The surface that this nanobody covers on HI_1250, an uncharacterized protein from Haemophilus influenzae, consists of two helical stretches and the loop between them. It offers exposed backbone for hydrogen bonding, alongside aromatic and charged side chains.

Target sequence: MFNLKREHFRDDYLYRFYQYGDTHSKIPSNLYKVLARKLDMISASENINDLRSPPANHLELLEPKENKIYSIRVNKQYCLIFKYENNEVNNLYLDPHSYNL

Starting nanobody: EVQLVESGGGVVQPGGSLRLSCAASGFTIDLHFMYWYRQAAGIERELIARIKILGDTDYVDSVKGRFTISRDNSENTMYLQMNSLRAEDTGLYYCAKNSGYGGDSPAGKIWGQGTLVTVSS

Predicted starting complex, target first:
Amino acid sequence: MFNLKREHFRDDYLYRFYQYGDTHSKIPSNLYKVLARKLDMISASENINDLRSPPANHLELLEPKENKIYSIRVNKQYCLIFKYENNEVNNLYLDPHSYNL
Amino acid sequence: EVQLVESGGGVVQPGGSLRLSCAASGFTIDLHFMYWYRQAAGIERELIARIKILGDTDYVDSVKGRFTISRDNSENTMYLQMNSLRAEDTGLYYCAKNSGYGGDSPAGKIWGQGTLVTVSS
């Protein structure tokens, strides 16, 4: 499993939420349960394809594909973004996906 | 207003059991990490157990296998079941809520008033 540690996160506040349940202004409280669940899914995965389930993750390899950056959906507004290379997740961050007009 | 109220403390013999309760108001307990701490006379509060948002639990070695943290979300209440109690378990027991930047340290927690557990030898 990927077993997320501080070095896998881009931002300290997201790591601290995952590891300690610390709050931060960039994480709305209505996101806490689903975000905790999605981070647990990433941490427990053996490879990237495990994240195709459940389908609501909408696992996507972002363009340009050679950068090996993936996203999974947290809710209608937020995604988790990370690089996946050499069976390792890196630079994981929470993105307030603003595709909602 | 966020409030935590501990209850269930008392005097028990070594080997006995107690169940502590932490009634929460002003927030929903399963949206936060929740903690049990204890404080013996003359020392700082020490972490003994936590329950995470999704229900996973962690314990310090000195209580592992003897203490069980749980919660009832419909009652907005957390519990600590304490079995095989020992004299060294004597102290004030506090529940705590993570409210900010503090990690597992006592800093950054919202506290209850505490409930006294005395294990008489």
């Amino acid at each position: 499993m990927f077993n997320l540690k501080r070095e896998h996160f881009r931002d300290d506040y997201l790591y601290r939420f995952y590891q300690y349940g610390d709050t931060h202004s960039k994480i709305p409280s209505n996101l806490y349960k689903v975000l905790a669940r999605k981070l647990d899914m990433i941490s427990a995965s053996e490879n990237i394809n495990d994240l195709r389930s459940p389908p609501a993750n909408h696992l996507e390899l972002l363009e340009p594909k050679e950068n090996k950056i993936y996203s999974i959906r947290v809710n209608k507004q937020y995604c988790l973004i990370f690089k996946y290379e050499n069976n390792e997740v890196n630079n994981l961050y929470l993105d307030p996906h603003s595709y909602n007009l | 207003e966020v409030q935590l109220v501990e209850s269930g403390g008392g005097v028990v013999q070594p080997g006995g059991s107690l169940r502590l309760s932490c009634a929460a108001s002003g927030f929903t307990i399963d949206l936060h990490f929740m903690y049990w701490y204890r404080q013996a006379a003359g020392i700082e509060r020490e972490l003994i157990a936590r329950i995470k948002i999704l229900g996973d639990t962690d314990y310090v070695d000195s209580v592992k296998g003897r203490f069980t943290i749980s919660r009832d979300n419909s009652e907005n209440t957390m519990y600590l079941q304490m079995n095989s109690l020992r004299a060294e378990d004597t102290g004030l027991y506090y529940c705590a809520k993570n409210s900010g930047y503090g990690g597992d340290s006592p800093a950054g927690k919202i506290w209850g008033q505490g409930t006294l557990v005395t294990v008489s030898s």

Residues are numbered sequentially along each chain, not by an antibody scheme. Every structure, and every gain, loss or tie described here, is computed rather than measured.

In the starting model, the binder's Phe33 lies against target Gln19, Tyr20 and Gly21, whose backbone forms hydrogen bonds with binder Tyr35, Arg50 and Asn98. The binder's third complementarity-determining region (CDR3) follows the target loop at Asp22 and Thr23, while parts of CDR1 and CDR2 cover the helix around target Lys33. Each candidate is made from and compared with the reference, the best design so far, which is initially this nanobody.

## Candidate 1: L31W and N98F

With L31W and N98F, the candidate underperforms the reference by a wide margin in silico. In the reference, binder Leu31 rests on target Lys33, and binder Asn98 hydrogen-bonds to target Asp22 and the backbone of Tyr20 and Gly21. The candidate cannot be placed reliably on the target. A phenylalanine side chain cannot make those bonds, a plausible cause, although the bulky tryptophan may contribute.

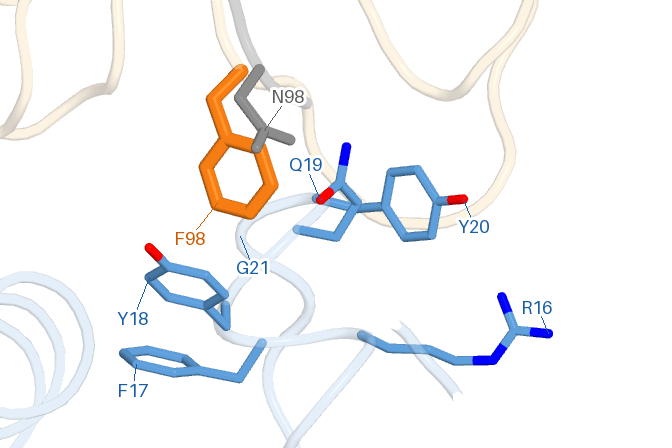
N98F beside target Arg16 through Gly21, with the old side chain gray, the new one orange and target residues blue. Only one of the repeated predictions is pictured each time, with dashes for its possible hydrogen bonds; the text counts only contacts that most of the models share.

## Candidate 2: G103S

G103S performs about as well as the reference. The backbone hydrogen bond from this CDR3 position moves from target Asp22 to Arg16. Binder Tyr35 and Arg50 lose their bonds to the target backbone, while binder Gly100 gains one with target Thr23, so gains and losses may roughly cancel.

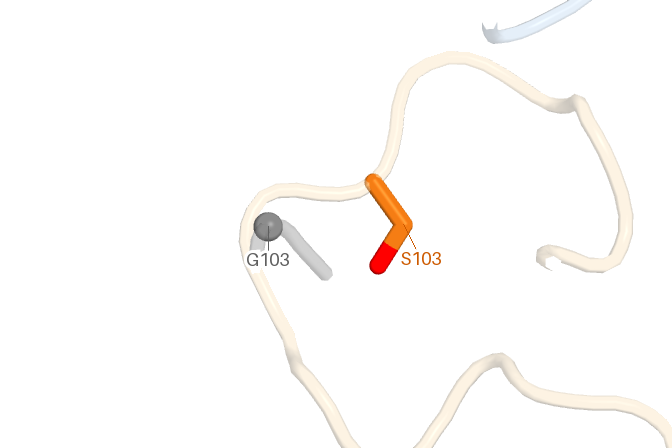
Close-up of G103S in the binder.

## Candidate 3: A107G

The A107G candidate underperforms in silico. Neither residue at this CDR3 position contacts the target consistently, yet binder Tyr35, Arg50 and Asp104 lose their contacts with target Gln19 and Tyr20, while new bonds form to target Asp22 and Thr23. Removing the methyl group may act indirectly, by loosening CDR3.

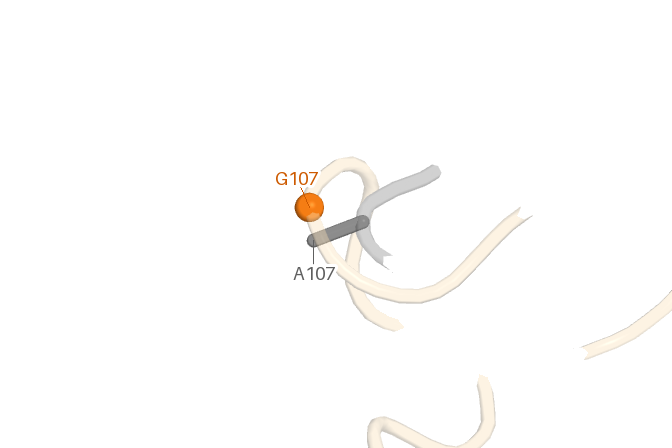
Close-up of A107G in the binder.

## Candidate 4: F33A and G103S

Combining F33A with G103S gives a candidate that underperforms severely. No dependable binding arrangement emerges. Since G103S alone is neutral on this reference, suspicion falls on F33A, which removes the ring that covers target Gln19, Tyr20 and Gly21.

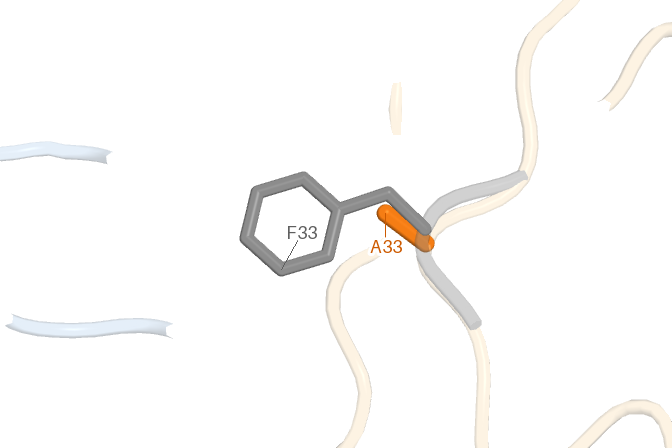
Close-up of F33A in the binder.

## Candidate 5: R50T and Y101K

R50T and Y101K together underperform the reference. In CDR2, the short threonine loses the arginine's hydrogen bond to the backbone of target Gln19. In CDR3, lysine only grazes target Arg16 and Asp22, as tyrosine does. The shorter reach or the new positive charge near Arg16 could be responsible, but the pair does not separate them.

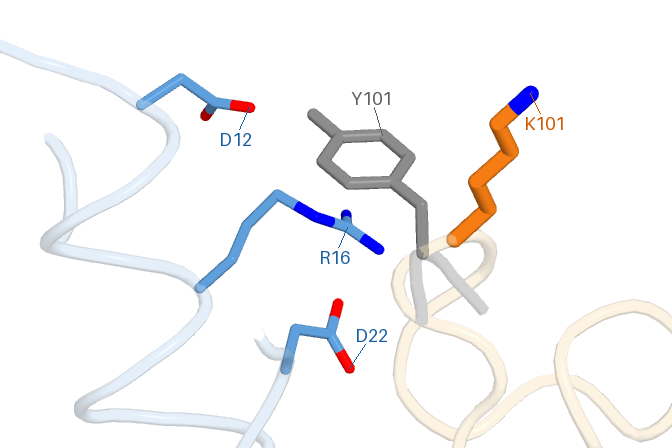
Y101K with target Asp12, Arg16 and Asp22.

## Candidate 6: S99G

On its own, S99G underperforms in silico. The bond from this CDR3 position to target Thr23 survives, since it uses the binder's backbone. Binder Arg50 loses its bond to target Gln19, but candidate 2 absorbs the same loss, so the contacts do not fully explain the result.

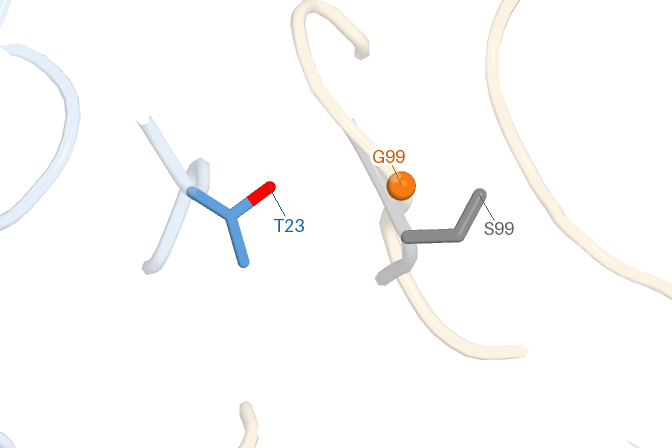
S99G next to target Thr23.

## Candidate 7: F33T and G103N

The candidate carrying F33T and G103N underperforms greatly. Its position on the target is too uncertain to assign contacts. Threonine is probably too small to replace the ring lying on target Gln19 through Gly21, and asparagine may disturb the backbone bond from binder position 103 to target Asp22.

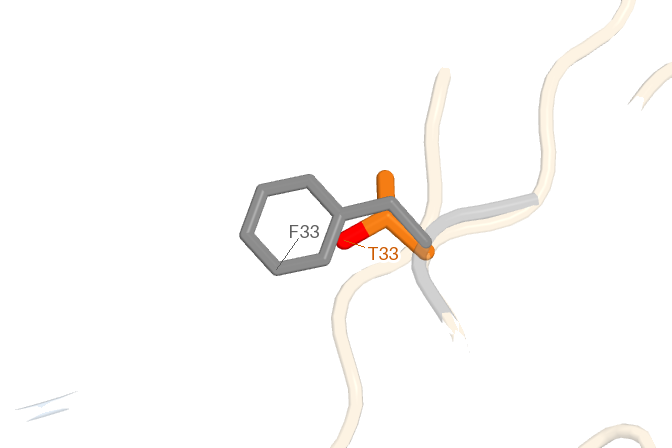
Close-up of F33T in the binder.

## Candidate 8: G103Y

G103Y underperforms the reference. The glycine's backbone bond to target Asp22 disappears, and the tyrosine merely brushes target Tyr20 and Asp22. Although binder Gly102 picks up a bond to Asp22, the large ring appears to unsettle this turn while adding little packing.

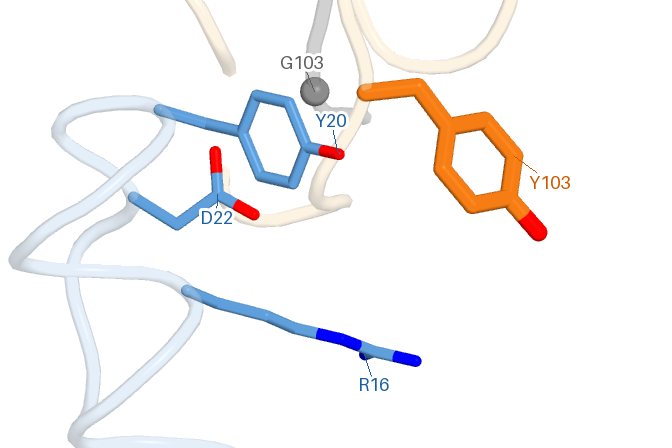
G103Y with target Arg16, Tyr20 and Asp22.

## Candidate 9: L31I

L31I leaves performance essentially level in silico. Isoleucine keeps this CDR1 position against target Lys33 and also reaches Tyr32, while CDR3 gains bonds to target Asp22 and Thr23. Either aliphatic side chain seems adequate, and extra contacts do not necessarily make a better design.

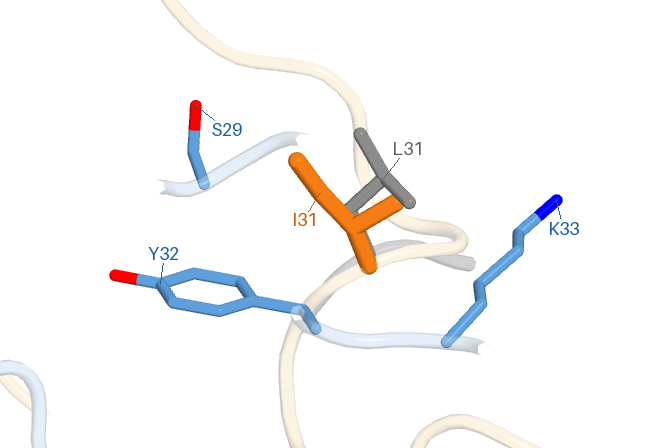
L31I with target Ser29, Tyr32 and Lys33.

## Candidate 10: F33Y

The F33Y candidate is on a par with the reference. Its ring still covers target Tyr20 and Gly21, and it exchanges packing on Gln19 for a hydrogen bond to the backbone of target Tyr18. The ring seems to be what matters, with the hydroxyl tolerated.

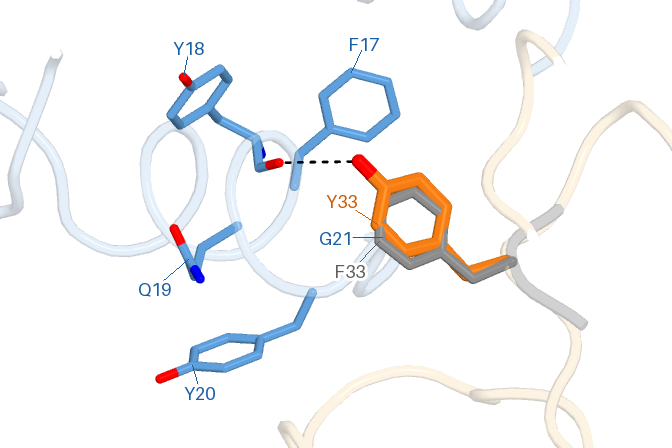
F33Y beside target Phe17 through Gly21.

## Candidate 11: G102R and G103M

G102R paired with G103M underperforms by a large margin. In the reference, binder Gly102 skims target Arg16 and Asp22, and binder Gly103 bonds to Asp22; the candidate has no trustworthy placement. Two long side chains may crowd the turn, and the arginine may be repelled by Arg16.

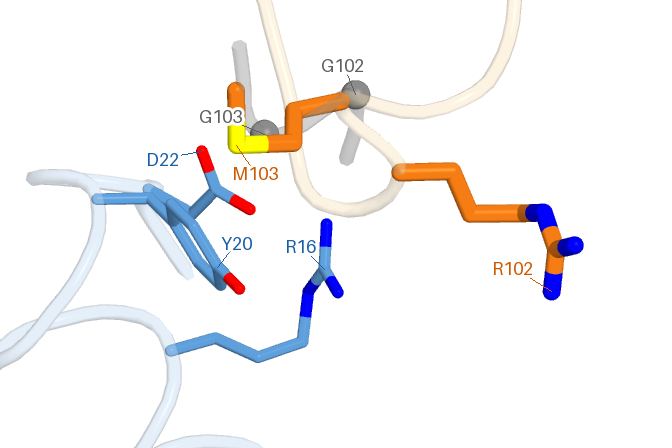
G102R and G103M with target Arg16, Tyr20 and Asp22.

## Candidate 12: F33T and I53Y

With F33T and I53Y, the design heavily underperforms in silico. Its binding mode is unresolved. The changes remove the ring over target Tyr20 and enlarge binder Ile53, which otherwise fits against target Phe17 and Lys33. Either could disrupt packing, though the result resembles the earlier losses of the ring.

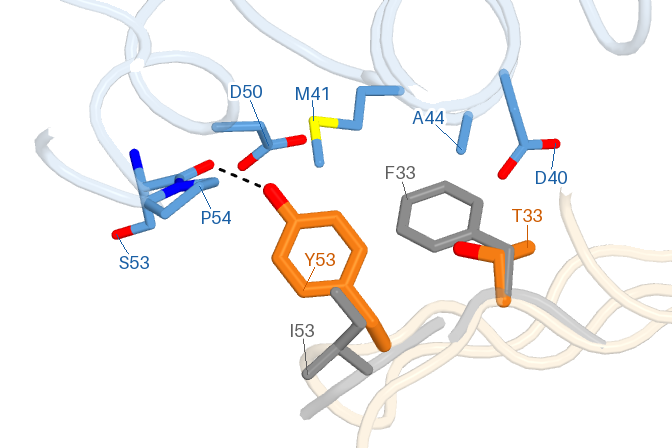
I53Y and F33T with target Asp40, Met41, Ala44, Asp50, Ser53 and Pro54.

## Candidate 13: G100E

G100E outperforms the starting design by a wide margin in silico and becomes the reference. Where glycine hardly meets target Asp22 and Thr23, glutamate makes a backbone hydrogen bond to Thr23 and lies against target His24. Binder Ile53 also gains contact with target Ala36. No salt bridge appears for the glutamate, so the benefit may come from covering His24 and steadying the CDR3 backbone.

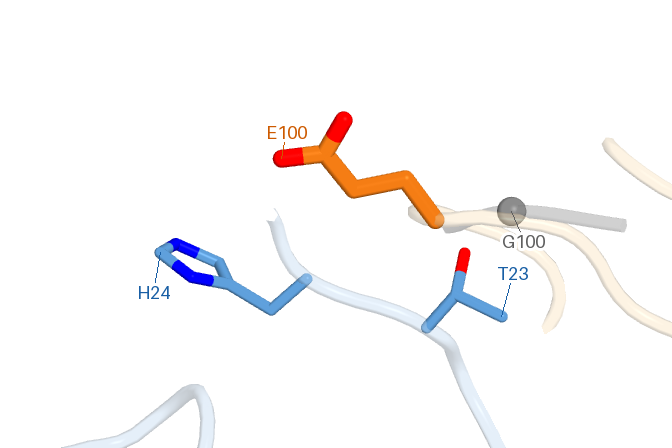
G100E with target Thr23 and His24.

## Candidate 14: G103S

Added to the reference carrying G100E, G103S underperforms sharply. The serine loses the backbone bond to target Asp22 and sits only loosely near it and Arg16. Binder Tyr35 and Arg50 lose their bonds too, and binder Ile53 leaves target Ala36. The same change is neutral in candidate 2, which suggests that CDR3 now depends more on a shape that glycine allows.

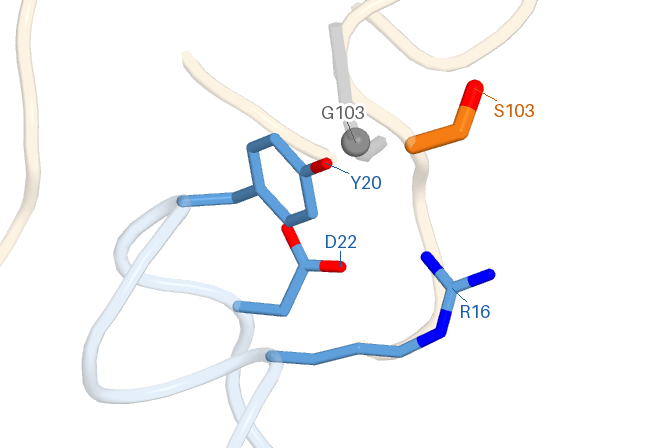
G103S with target Arg16, Tyr20 and Asp22.

## Candidate 15: S99G

S99G slightly outperforms the reference and is carried forward with G100E. Serine and glycine make the same backbone-to-backbone bond with target Thr23, so the contacts do not account for the gain. Given the loss in candidate 6, neighbouring Glu100 may steady the binder loop enough to accommodate a glycine here.

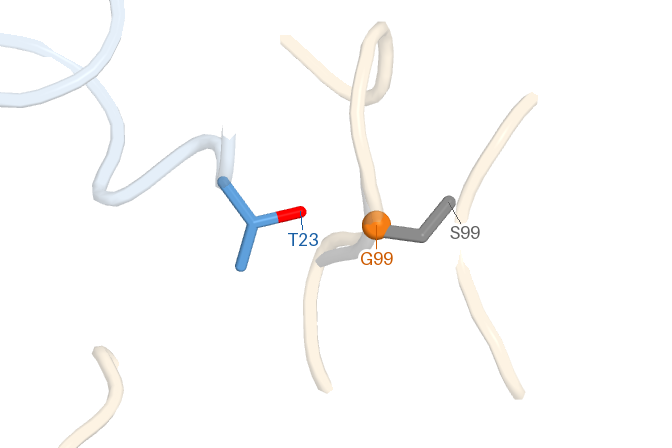
S99G beside target Thr23.

## Candidate 16: F33Y

On the updated reference, F33Y again roughly ties and is not retained. Tyrosine bonds to the backbone of target Tyr18 and stays over Tyr20 and Gly21. The two aromatic residues thus appear interchangeable in both backgrounds.

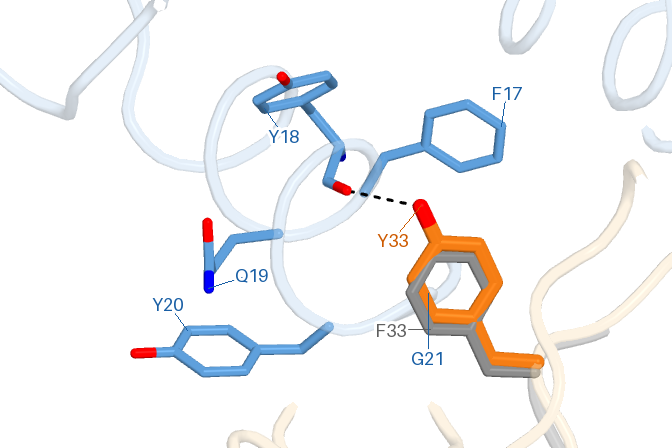
F33Y with target Phe17, Tyr18, Gln19, Tyr20 and Gly21.

## Candidate 17: F33L and N98E

Together, F33L and N98E underperform drastically in silico. No reliable complex is obtained. Leucine is hydrophobic but lacks the flat face that covers target Tyr20 and Gly21. Glutamate cannot donate hydrogen bonds as binder Asn98 can, and it would bring negative charge toward target Asp22. Neither explanation is tested alone.

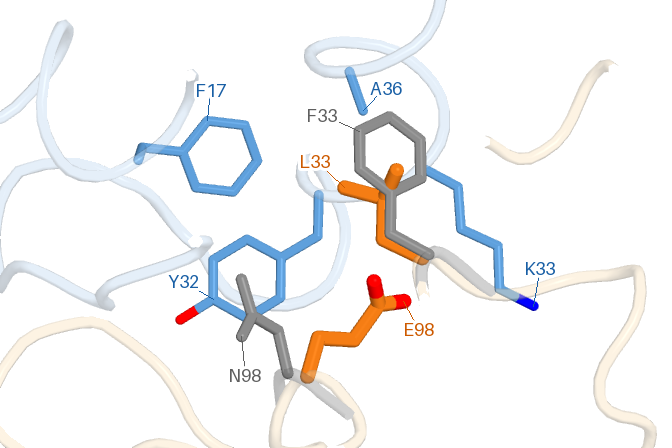
F33L and N98E with target Phe17, Tyr32, Lys33 and Ala36.

## Candidate 18: D30E and D104Y

The candidate with D30E and D104Y narrowly outperforms the reference, and both changes are kept. Binder Glu30 preserves the salt bridge to target Lys33, though not the aspartate's packing there. Binder Tyr104 stays against target Tyr20 and adds a hydrogen bond to Gln19. Binder His32 and Ile53 gain contact with target Tyr32, while binder Phe33 loses Gln19. The new bond may help, but the credit cannot be divided between the changes.

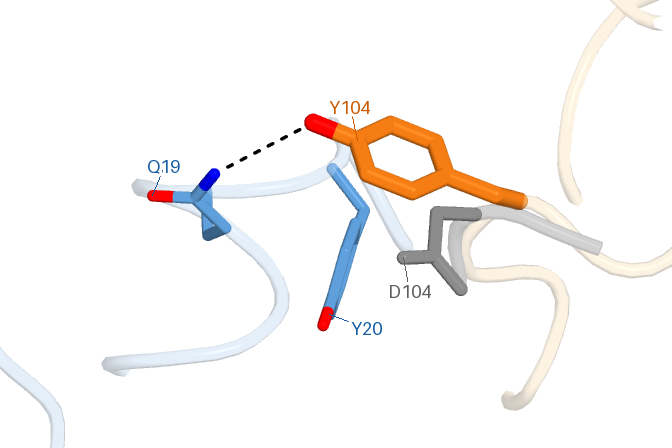
D104Y with target Gln19 and Tyr20.

## The resulting design

The best design overall is candidate 18, which carries D30E, S99G, G100E and D104Y. It far outperforms the starting nanobody in silico, with G100E the largest step, and its interface is predicted with confidence.

Final nanobody: EVQLVESGGGVVQPGGSLRLSCAASGFTIELHFMYWYRQAAGIERELIARIKILGDTDYVDSVKGRFTISRDNSENTMYLQMNSLRAEDTGLYYCAKNGEYGGYSPAGKIWGQGTLVTVSS

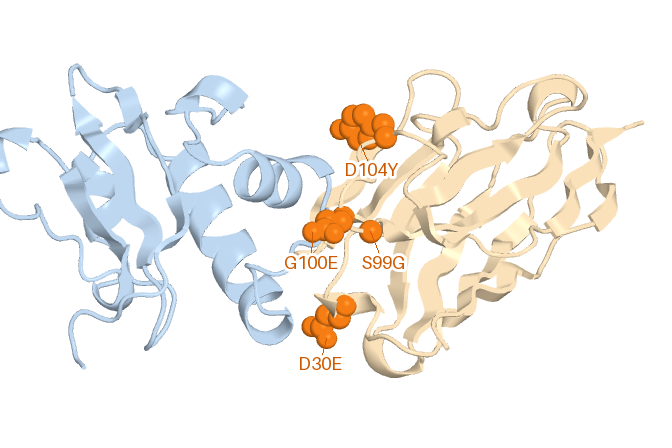
The whole final complex, with the target pale blue, the binder pale orange and side chains that differ from the start as orange spheres.

## What this target wants from a binder

The predictions favor a binder that closely follows the target from Gln19 to His24. Binder position 33 suits an aromatic ring, phenylalanine or tyrosine, over target Tyr20 and Gly21, supported by hydrogen bonds from binder Tyr35, Arg50 and Asn98. In CDR3, the favored pattern is glutamate at 100 against target His24, glycine at 99 only alongside that glutamate, and glycines at 102 and 103 presenting their backbone to target Asp22. Tyrosine at binder position 104 fits beside target Gln19 and Tyr20, although its small benefit is seen only with D30E.

On the helical side, the models retain an acidic residue at binder position 30 for target Lys33, and the aliphatic binder residues Ile53 and Leu54 against the surface around target Ala36.

The predictions disfavor bulk in the binder's glycine turn, even serine at 103 once Glu100 is present, and glycine in place of Ala107. They also argue against non-aromatic residues at binder position 33 and against replacing Arg50 or Asn98, though that evidence comes from paired changes.